The target is a cytoplasmic protein from Gammaproteobacteria.

Target sequence: MDIPYQAIPKETLSNMIEEFVTRDGTDYGECELSLEEKVVQVMSLLKQGKAAIQYDESMEICEIVLLT

Starting nanobody binder, numbered sequentially along the chain: QVQLQESGGGTVQPGGSLKLSCSAAPENIEGYSLIGWFRQAPGQEREFVAGIDWPDGETYYADSVKGRFTISRDNAMNAVYLQMNSVKAEDTAVYYCAAILPDSRSNPYGMRIYWGQGTQVTVSS

Folding the sequences together gives this model.
């Protein structure tokens, strides 16, 4: 189920993005970015509609997915 | 343990208006992050309609309803309302009240969505 990033609690969204960029390990065309810079990059993708939040009701977890 | 009670659903003509209500219990849910509305038409996935951030009162709308629907809250009643104006046939769906809370058990980006029973809105000419 798709959830607009605006509907995610702000603190939860921040934690999701931080975990996503930390766990991924590979940048999106950049070799080295700070944690804050990676977070801004992912937020920009969400705002552009190039990333989405998917919620799994059975597992009660959210996941950031790239759409392109 | 959030319990949601919806009301106000029914049949409305195209271009008409309808107001949905949702009350949450127990009262004084201070950990509440957002309460709002999703809808599901037959054969479709449940989709976000509108939400209001409980701490700050910021409002969020799906593009399909922006400018036509207005979400509001009553902090004393622990309730939210969805004013549906200029309704279209595409708005026909079961409307679910939803409460979104952080779930920090073992997953820092976990969350829990509590759902109401749903209220049918039918736009019929």
């Amino acid at each position: 189920m798709d959830i607009p990033y605006q509907a995610i609690p702000k603190e939860t969204l921040s934690n999701m993005i931080e975990e996503f960029v930390t766990r991924d390990g590979t940048d999106y065309g950049e070799c080295e970015l700070s944690l804050e810079e990676k977070v801004v990059q992912v937020m920009s993708l969400l705002k552009q509609g190039k990333a989405a939040i998917q919620y799994d009701e059975s597992m009660e977890i959210c996941e950031i997915v790239l759409l392109t | 343990q959030v319990q949601l009670q919806e009301s106000g659903g029914g049949t409305v003509q195209p271009g008409g208006s309808l107001k949905l209500s949702c009350s949450a219990a127990p009262e004084n849910i201070e950990g509440y992050s957002l309460i709002g509305w999703f809808r599901q038409a037959p054969g479709q996935e449940r989709e976000f309609v509108a939400g209001i951030d409980w701490p700050d009162g910021e409002t969020y709308y799906a593009d399909s309803v922006k400018g036509r629907f207005t979400i509001s809250r009553d902090n004393a009643m622990n309730a939210v309302y969805l004013q549906m104006n200029s309704v279209k046939a595409e708005d026909t769906a079961v409307y679910y009240c939803a409460a979104i809370l952080p779930d920090s058990r073992s997953n820092p980006y976990g969350m829990r969505i509590y759902w109401g029973q749903g209220t049918q809105v039918t736009v019929s000419s």

All structures and outcomes here are computed predictions, not experimental measurements.

For binding to the target, is the Leu34Phe+Met111Val mutant an upgrade or a downgrade? A predicted upgrade, so it replaces the starting design as the baseline. In CDR1, Phe34 keeps leucine's contact with target Ala7 and adds target Gln6. In CDR3, Val111 still meets target Ile8 and Cys62 but gives up methionine's packing and backbone hydrogen bond with target Tyr55. The broader ring may outweigh that loss, though either edit could be responsible.

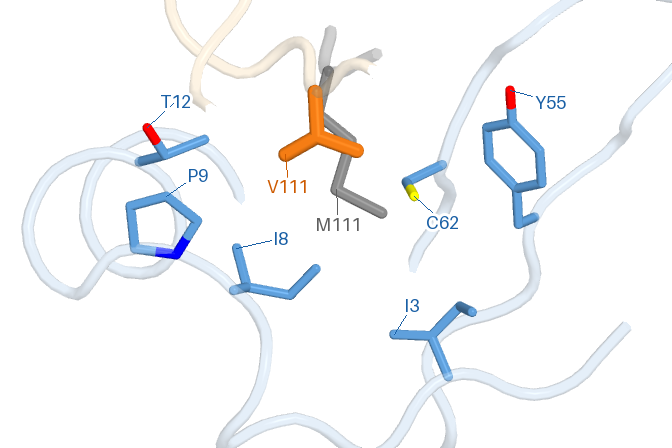
Met111Val near target Ile8, Tyr55 and Cys62, with the old side chain gray, the new one orange and target residues blue. Throughout, dashed lines are the polar contacts of just the one model drawn; only those that persist from model to model count as bonds in the text.

True or false: Gly110Asn+Ile113Val binds less tightly than the baseline. False; it is predicted to bind more tightly, and both edits stay. Gly110 only grazes target Thr12, whereas Asn110 hydrogen-bonds to the backbone of target Glu60 and Cys62, plausibly fastening CDR3 to that strand. Shortening binder residue 113 preserves contact with target Tyr55 but drops target Ile3.

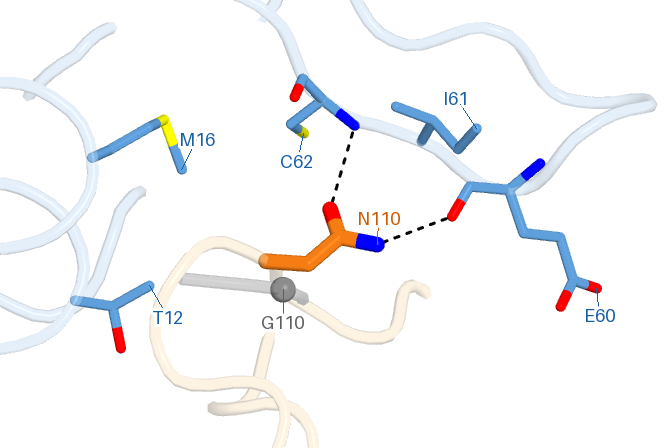
Gly110Asn beside target Thr12, Glu60 and Cys62.

How does Tyr60Gln+Tyr109Arg change affinity for the target? It is expected to lower it, so the baseline stands. Gln60 retains contact with target Gln6 and adds a hydrogen bond. Arg109 trades tyrosine's packing against target Asn15 and Glu19 for salt bridges with target Glu19 and Glu63, but approaches the positive target Arg23. That repulsion may contribute, as may the loss of binder Asn110's bond to target Cys62.

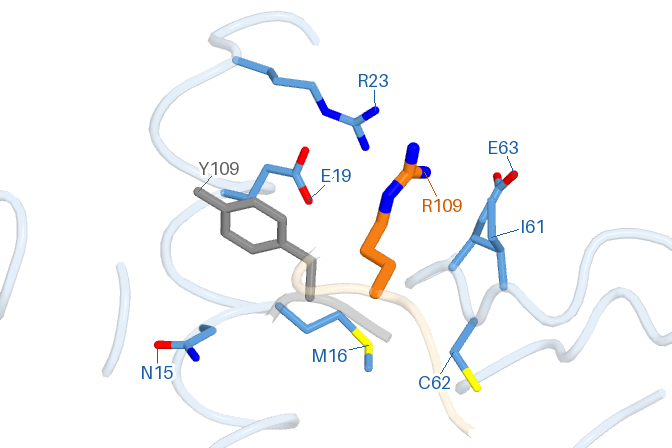
Tyr109Arg among target Glu19, Arg23 and Glu63.

Can you tell how binding shifts, if at all, with Ile100Tyr+Pro108Ala? Predicted binding shifts sharply downward, and the edits are dropped. In the baseline, Ile100 rests against target Ile3 and Ala7, and Pro108 makes a backbone hydrogen bond with target Asn15. The mutant cannot be placed reliably on the target, so crowding by the larger tyrosine is only a guess.

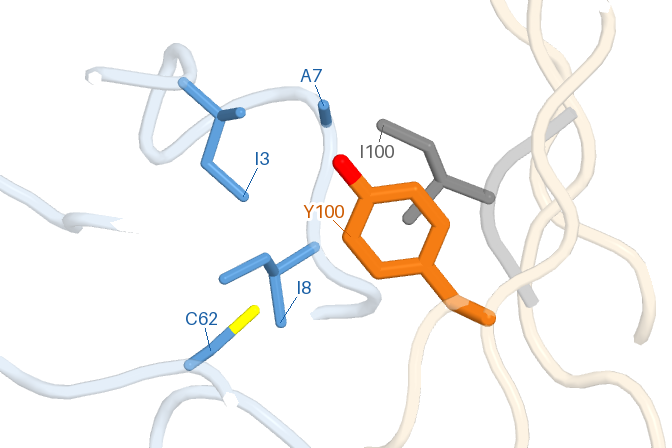
Ile100Tyr with target Ile3, Ala7 and Ile8.

Does Ser33His+Tyr60Leu affect how the nanobody binds? It seems to: modelled binding improves, making this the baseline. His33 loses serine's contact with target Pro9, which binder Tyr32 now covers. In CDR2, Leu60 reaches target Pro4 as well as Gln6, suggesting that an aliphatic side chain suits the proline ring, although the two edits are not tested separately.

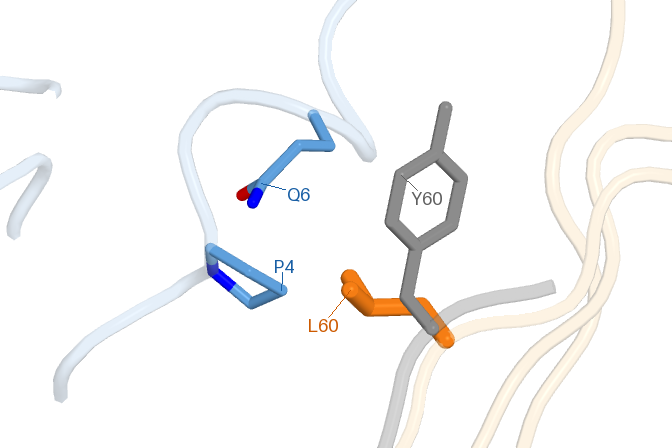
Tyr60Leu beside target Pro4 and Gln6.

Is Tyr32Phe+Pro102Val a stronger binder than the baseline? No, it is predicted to be much weaker and is set aside. Without the hydroxyl, Phe32 loses the hydrogen bond to the target Ala7 backbone, and it also leaves target Pro9. Val102 keeps proline's contact with target Pro9 and adds target Thr12. Either the missing bond or a less rigid CDR3 could explain the drop.

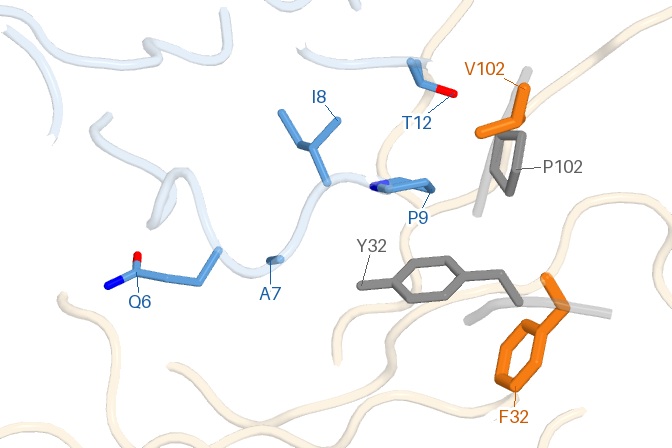
Tyr32Phe+Pro102Val around target Ala7, Pro9 and Thr12.

Is Pro102His+Val111Leu an upgrade or a downgrade for binding? A large computed downgrade, leaving the baseline intact. His102 stays on target Pro9 and hydrogen-bonds to target Thr12, while Leu111 keeps target Ile8 but exchanges target Pro9 for Cys62. Binder Phe38 and Ile100 both lose target Ile3, so the larger side chains may disturb the hydrophobic fit nearby.

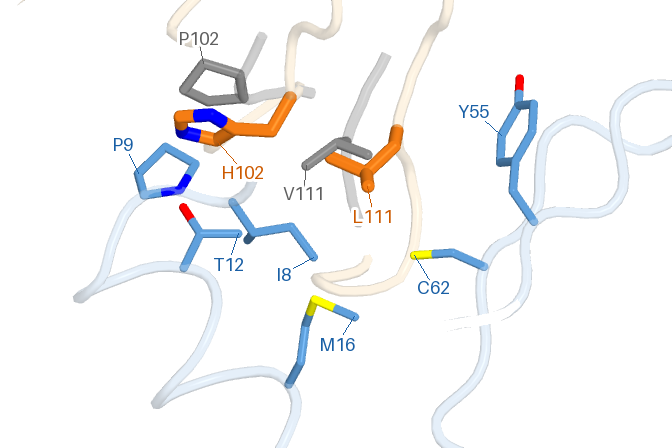
Pro102His+Val111Leu near target Ile8, Pro9, Thr12 and Cys62.

True or false: Leu101Pro+Pro102Ser binds less tightly than the baseline. True, according to the prediction, and neither edit is kept. Binder residue 101 only skims target Pro9 before and after, while Ser102 largely gives up proline's packing there. Binder His33 gains hydrogen bonds to the target backbone, but these apparently cannot repay the lost nonpolar contacts, including binder Tyr32 against target Pro9.

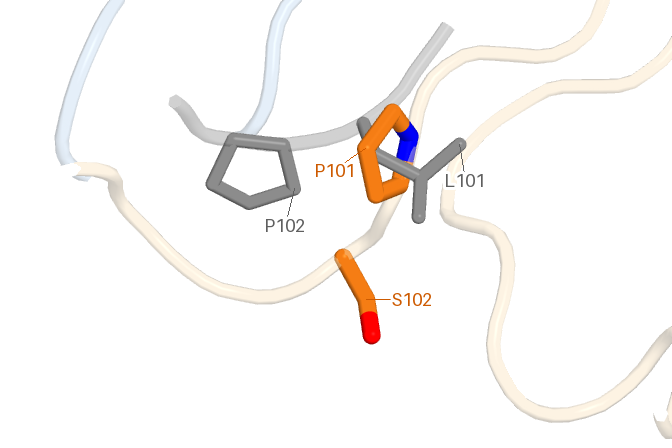
Leu101Pro+Pro102Ser, with the old binder overlaid on the new pose and no target residue near enough to draw.

How does Asp53Lys change affinity? It lowers predicted affinity, so Asp53 remains. This CDR2 aspartate has no stable target contact, whereas lysine reaches target Gln6. Meanwhile, binder Pro108 loses its bond with target Asn15, and binder Val111 leaves target Pro9. The new contact seems to come at the expense of CDR3's fit.

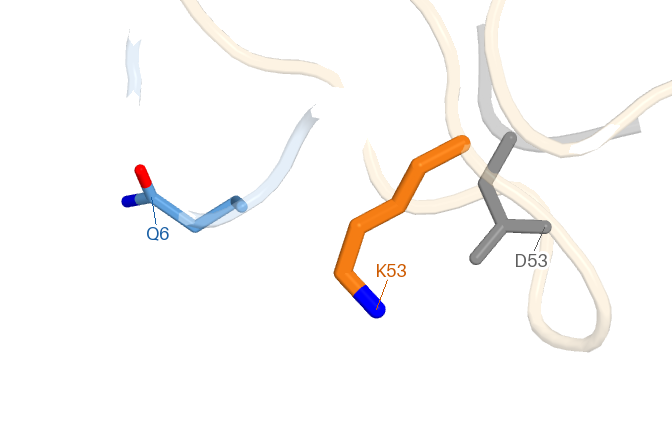
Asp53Lys next to target Gln6.

Which way, if any, does binding shift with Phe34Leu+Pro102Tyr? Far downward in the model, and the baseline holds. Leu34 still touches target Ala7, and Tyr102 spreads from target Pro9 onto Ile8. However, the binder moves, taking its Tyr32 off target Pro9 and its Leu60 off target Pro4. The bulky tyrosine may force this repositioning.

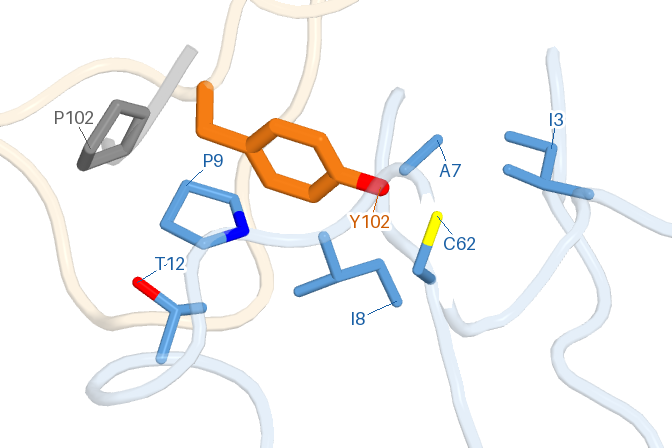
Pro102Tyr near target Ala7, Ile8 and Pro9.

Does Phe34Glu affect binding to the target? It seems to: computed binding weakens, so Phe34 stays. Glutamate still contacts target Ala7, but a carboxylate is probably a poorer partner than an aromatic ring for that methyl group. The binder also loses packing against target Ile3 through Phe38 and Ile100.

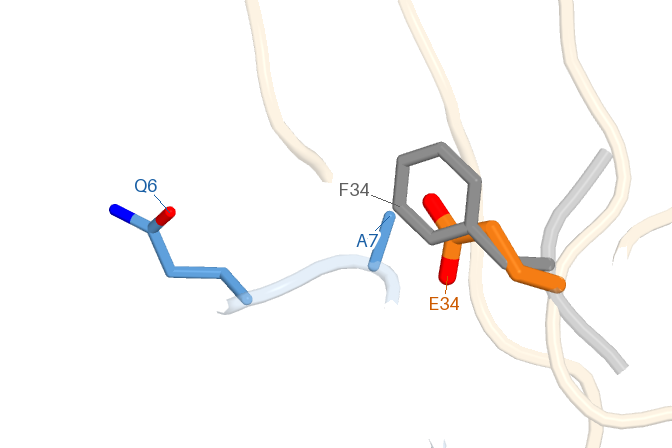
Phe34Glu beside target Gln6 and Ala7.

Is Pro108Tyr+Val111Arg a stronger binder than the baseline? No, it is modelled as far weaker and is discarded. Tyr108 loses the backbone bond with target Asn15 and merely brushes target Glu19. Arg111 leaves valine's partners, target Ile8 and Pro9, for target Thr12 and Met16. Despite a new backbone bond with target Cys62, a long charged residue probably fits this nonpolar patch poorly.

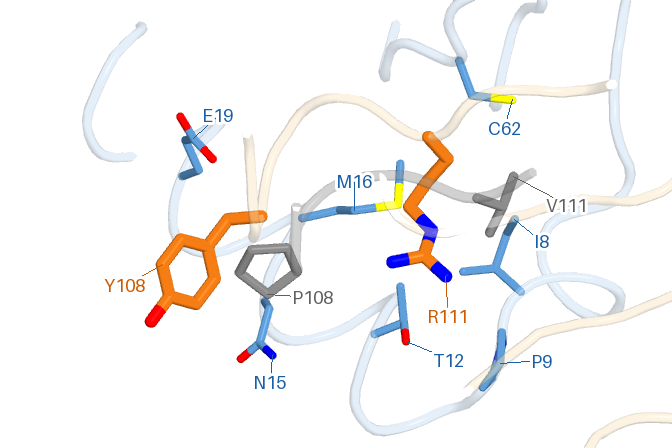
Pro108Tyr+Val111Arg among target Ile8, Pro9, Asn15 and Met16.

For binding, is Arg112Thr an upgrade or a downgrade? A predicted upgrade, and Thr112 joins the baseline. Arginine's salt bridge with target Glu60 disappears, threonine makes no lasting target contact, and binder Trp115 loses its hydrogen bond to target Glu57. The contacts do not explain this gain.

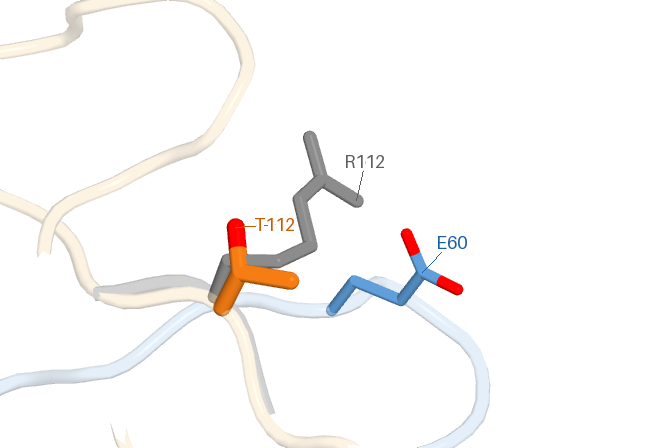
Arg112Thr beside target Glu60.

True or false: Trp54Leu+Ile100Val binds less tightly than the baseline. True, by a wide predicted margin, so both edits are dropped. Neither side chain at binder position 54 steadily touches the target. The shorter Val100 meets target Ala7 instead of Ile3, and binder Tyr32 loses its hold on target Ala7, Ile8 and Pro9. Isoleucine's reach may matter, or Trp54 may support neighboring loops.

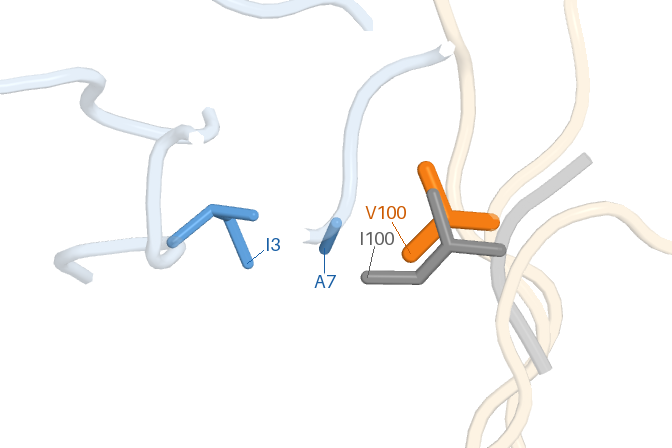
Ile100Val near target Ile3 and Ala7.

How does Leu101Val+Asp103Ile change affinity? It is expected to reduce it, and the baseline is unchanged. Val101 loses a glancing contact with target Pro9, while Ile103 finds target Ile61 where aspartate has no steady partner. Losses elsewhere may outweigh this: binder Tyr32's bond to target Ala7 and binder Arg46's salt bridge with target Glu57 both disappear.

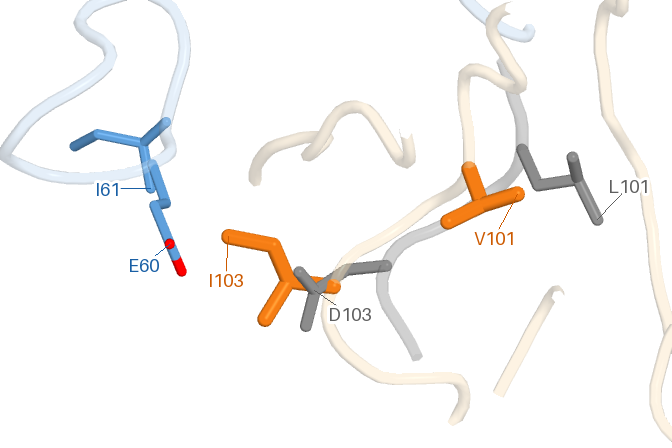
Leu101Val+Asp103Ile with target Glu60 and Ile61.

Can you say how binding shifts, if at all, with Ile100Val+Pro108Leu? Modelled binding falls steeply, and neither edit carries forward. Leu108 preserves the backbone bond with target Asn15, but Val100 again trades target Ile3 for Ala7, and binder Val111 loses target Pro9. The repeated decline casts suspicion on Ile100Val, though it never appears alone.

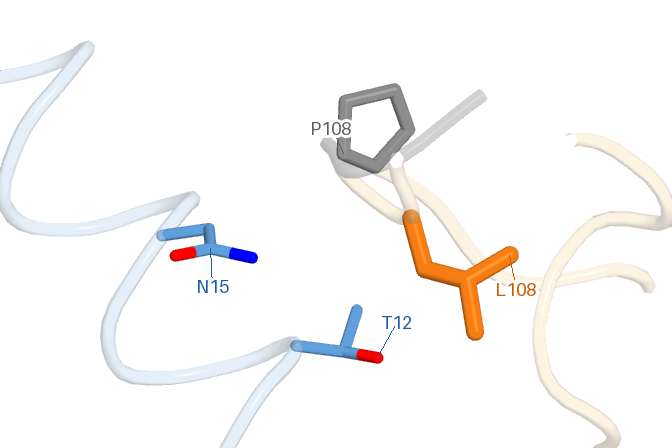
Pro108Leu beside target Thr12 and Asn15.

Is Asp53Lys+Asn107Gly a stronger binder than the baseline? No, it is predicted to be much weaker and is not kept. Unlike aspartate, Lys53 touches target Gln6 and bonds to its backbone, but binder Val111 again leaves target Pro9. Binder residue 107 has no stable target contact in either form. Glycine may loosen CDR3, compounding the penalty seen with Asp53Lys alone.

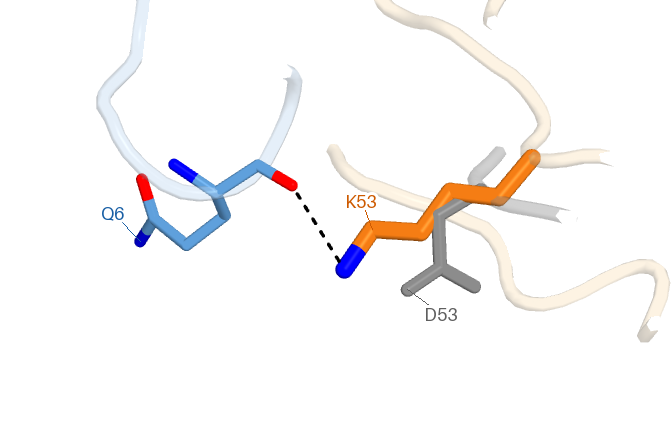
Asp53Lys alongside target Gln6.

The best design overall is the baseline reached with Arg112Thr, predicted to bind far better than the start and with a confidently modelled interface. It carries Ser33His+Leu34Phe+Tyr60Leu+Gly110Asn+Met111Val+Arg112Thr+Ile113Val.

Final sequence: QVQLQESGGGTVQPGGSLKLSCSAAPENIEGYHFIGWFRQAPGQEREFVAGIDWPDGETLYADSVKGRFTISRDNAMNAVYLQMNSVKAEDTAVYYCAAILPDSRSNPYNVTVYWGQGTQVTVSS

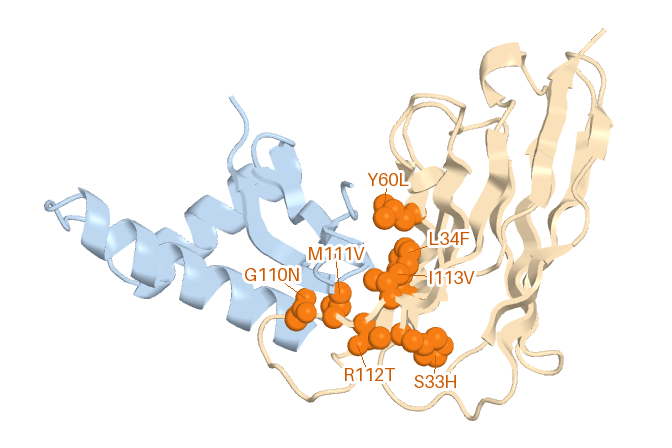
The whole final complex, with the target pale blue, the binder pale orange and side chains that differ from the start as orange spheres.

The predictions favor a binder that covers the target's N-terminal stretch with well-fitting nonpolar side chains: Phe34 on target Ala7, Leu60 on target Pro4 and Gln6, Ile100 on target Ile3, Pro102 on target Pro9, and Val111 on target Ile8 and Pro9. Binder framework residues Phe38, Phe48 and Trp115 extend this surface, while Tyr109 lies against target Asn15 and Glu19, and Val113 against target Tyr55.

The favored polar anchors are binder Tyr32, bonded to the backbone of target Gln6 and Ala7, and binder Asn110, bonded to that of target Glu60 and Cys62. Binder Pro108's backbone bond with target Asn15 and binder Arg46's salt bridge with target Glu57 also persist.

Single edits favor threonine over arginine at binder position 112 and argue against glutamate at 34 or lysine at 53. Paired edits, with less certainty about the cause, argue against resizing Ile100, replacing Tyr32, Pro102 or Pro108, or placing arginine at 109 or 111. A new contact tends not to help predicted binding when it costs existing packing around target Ile3 and Pro9.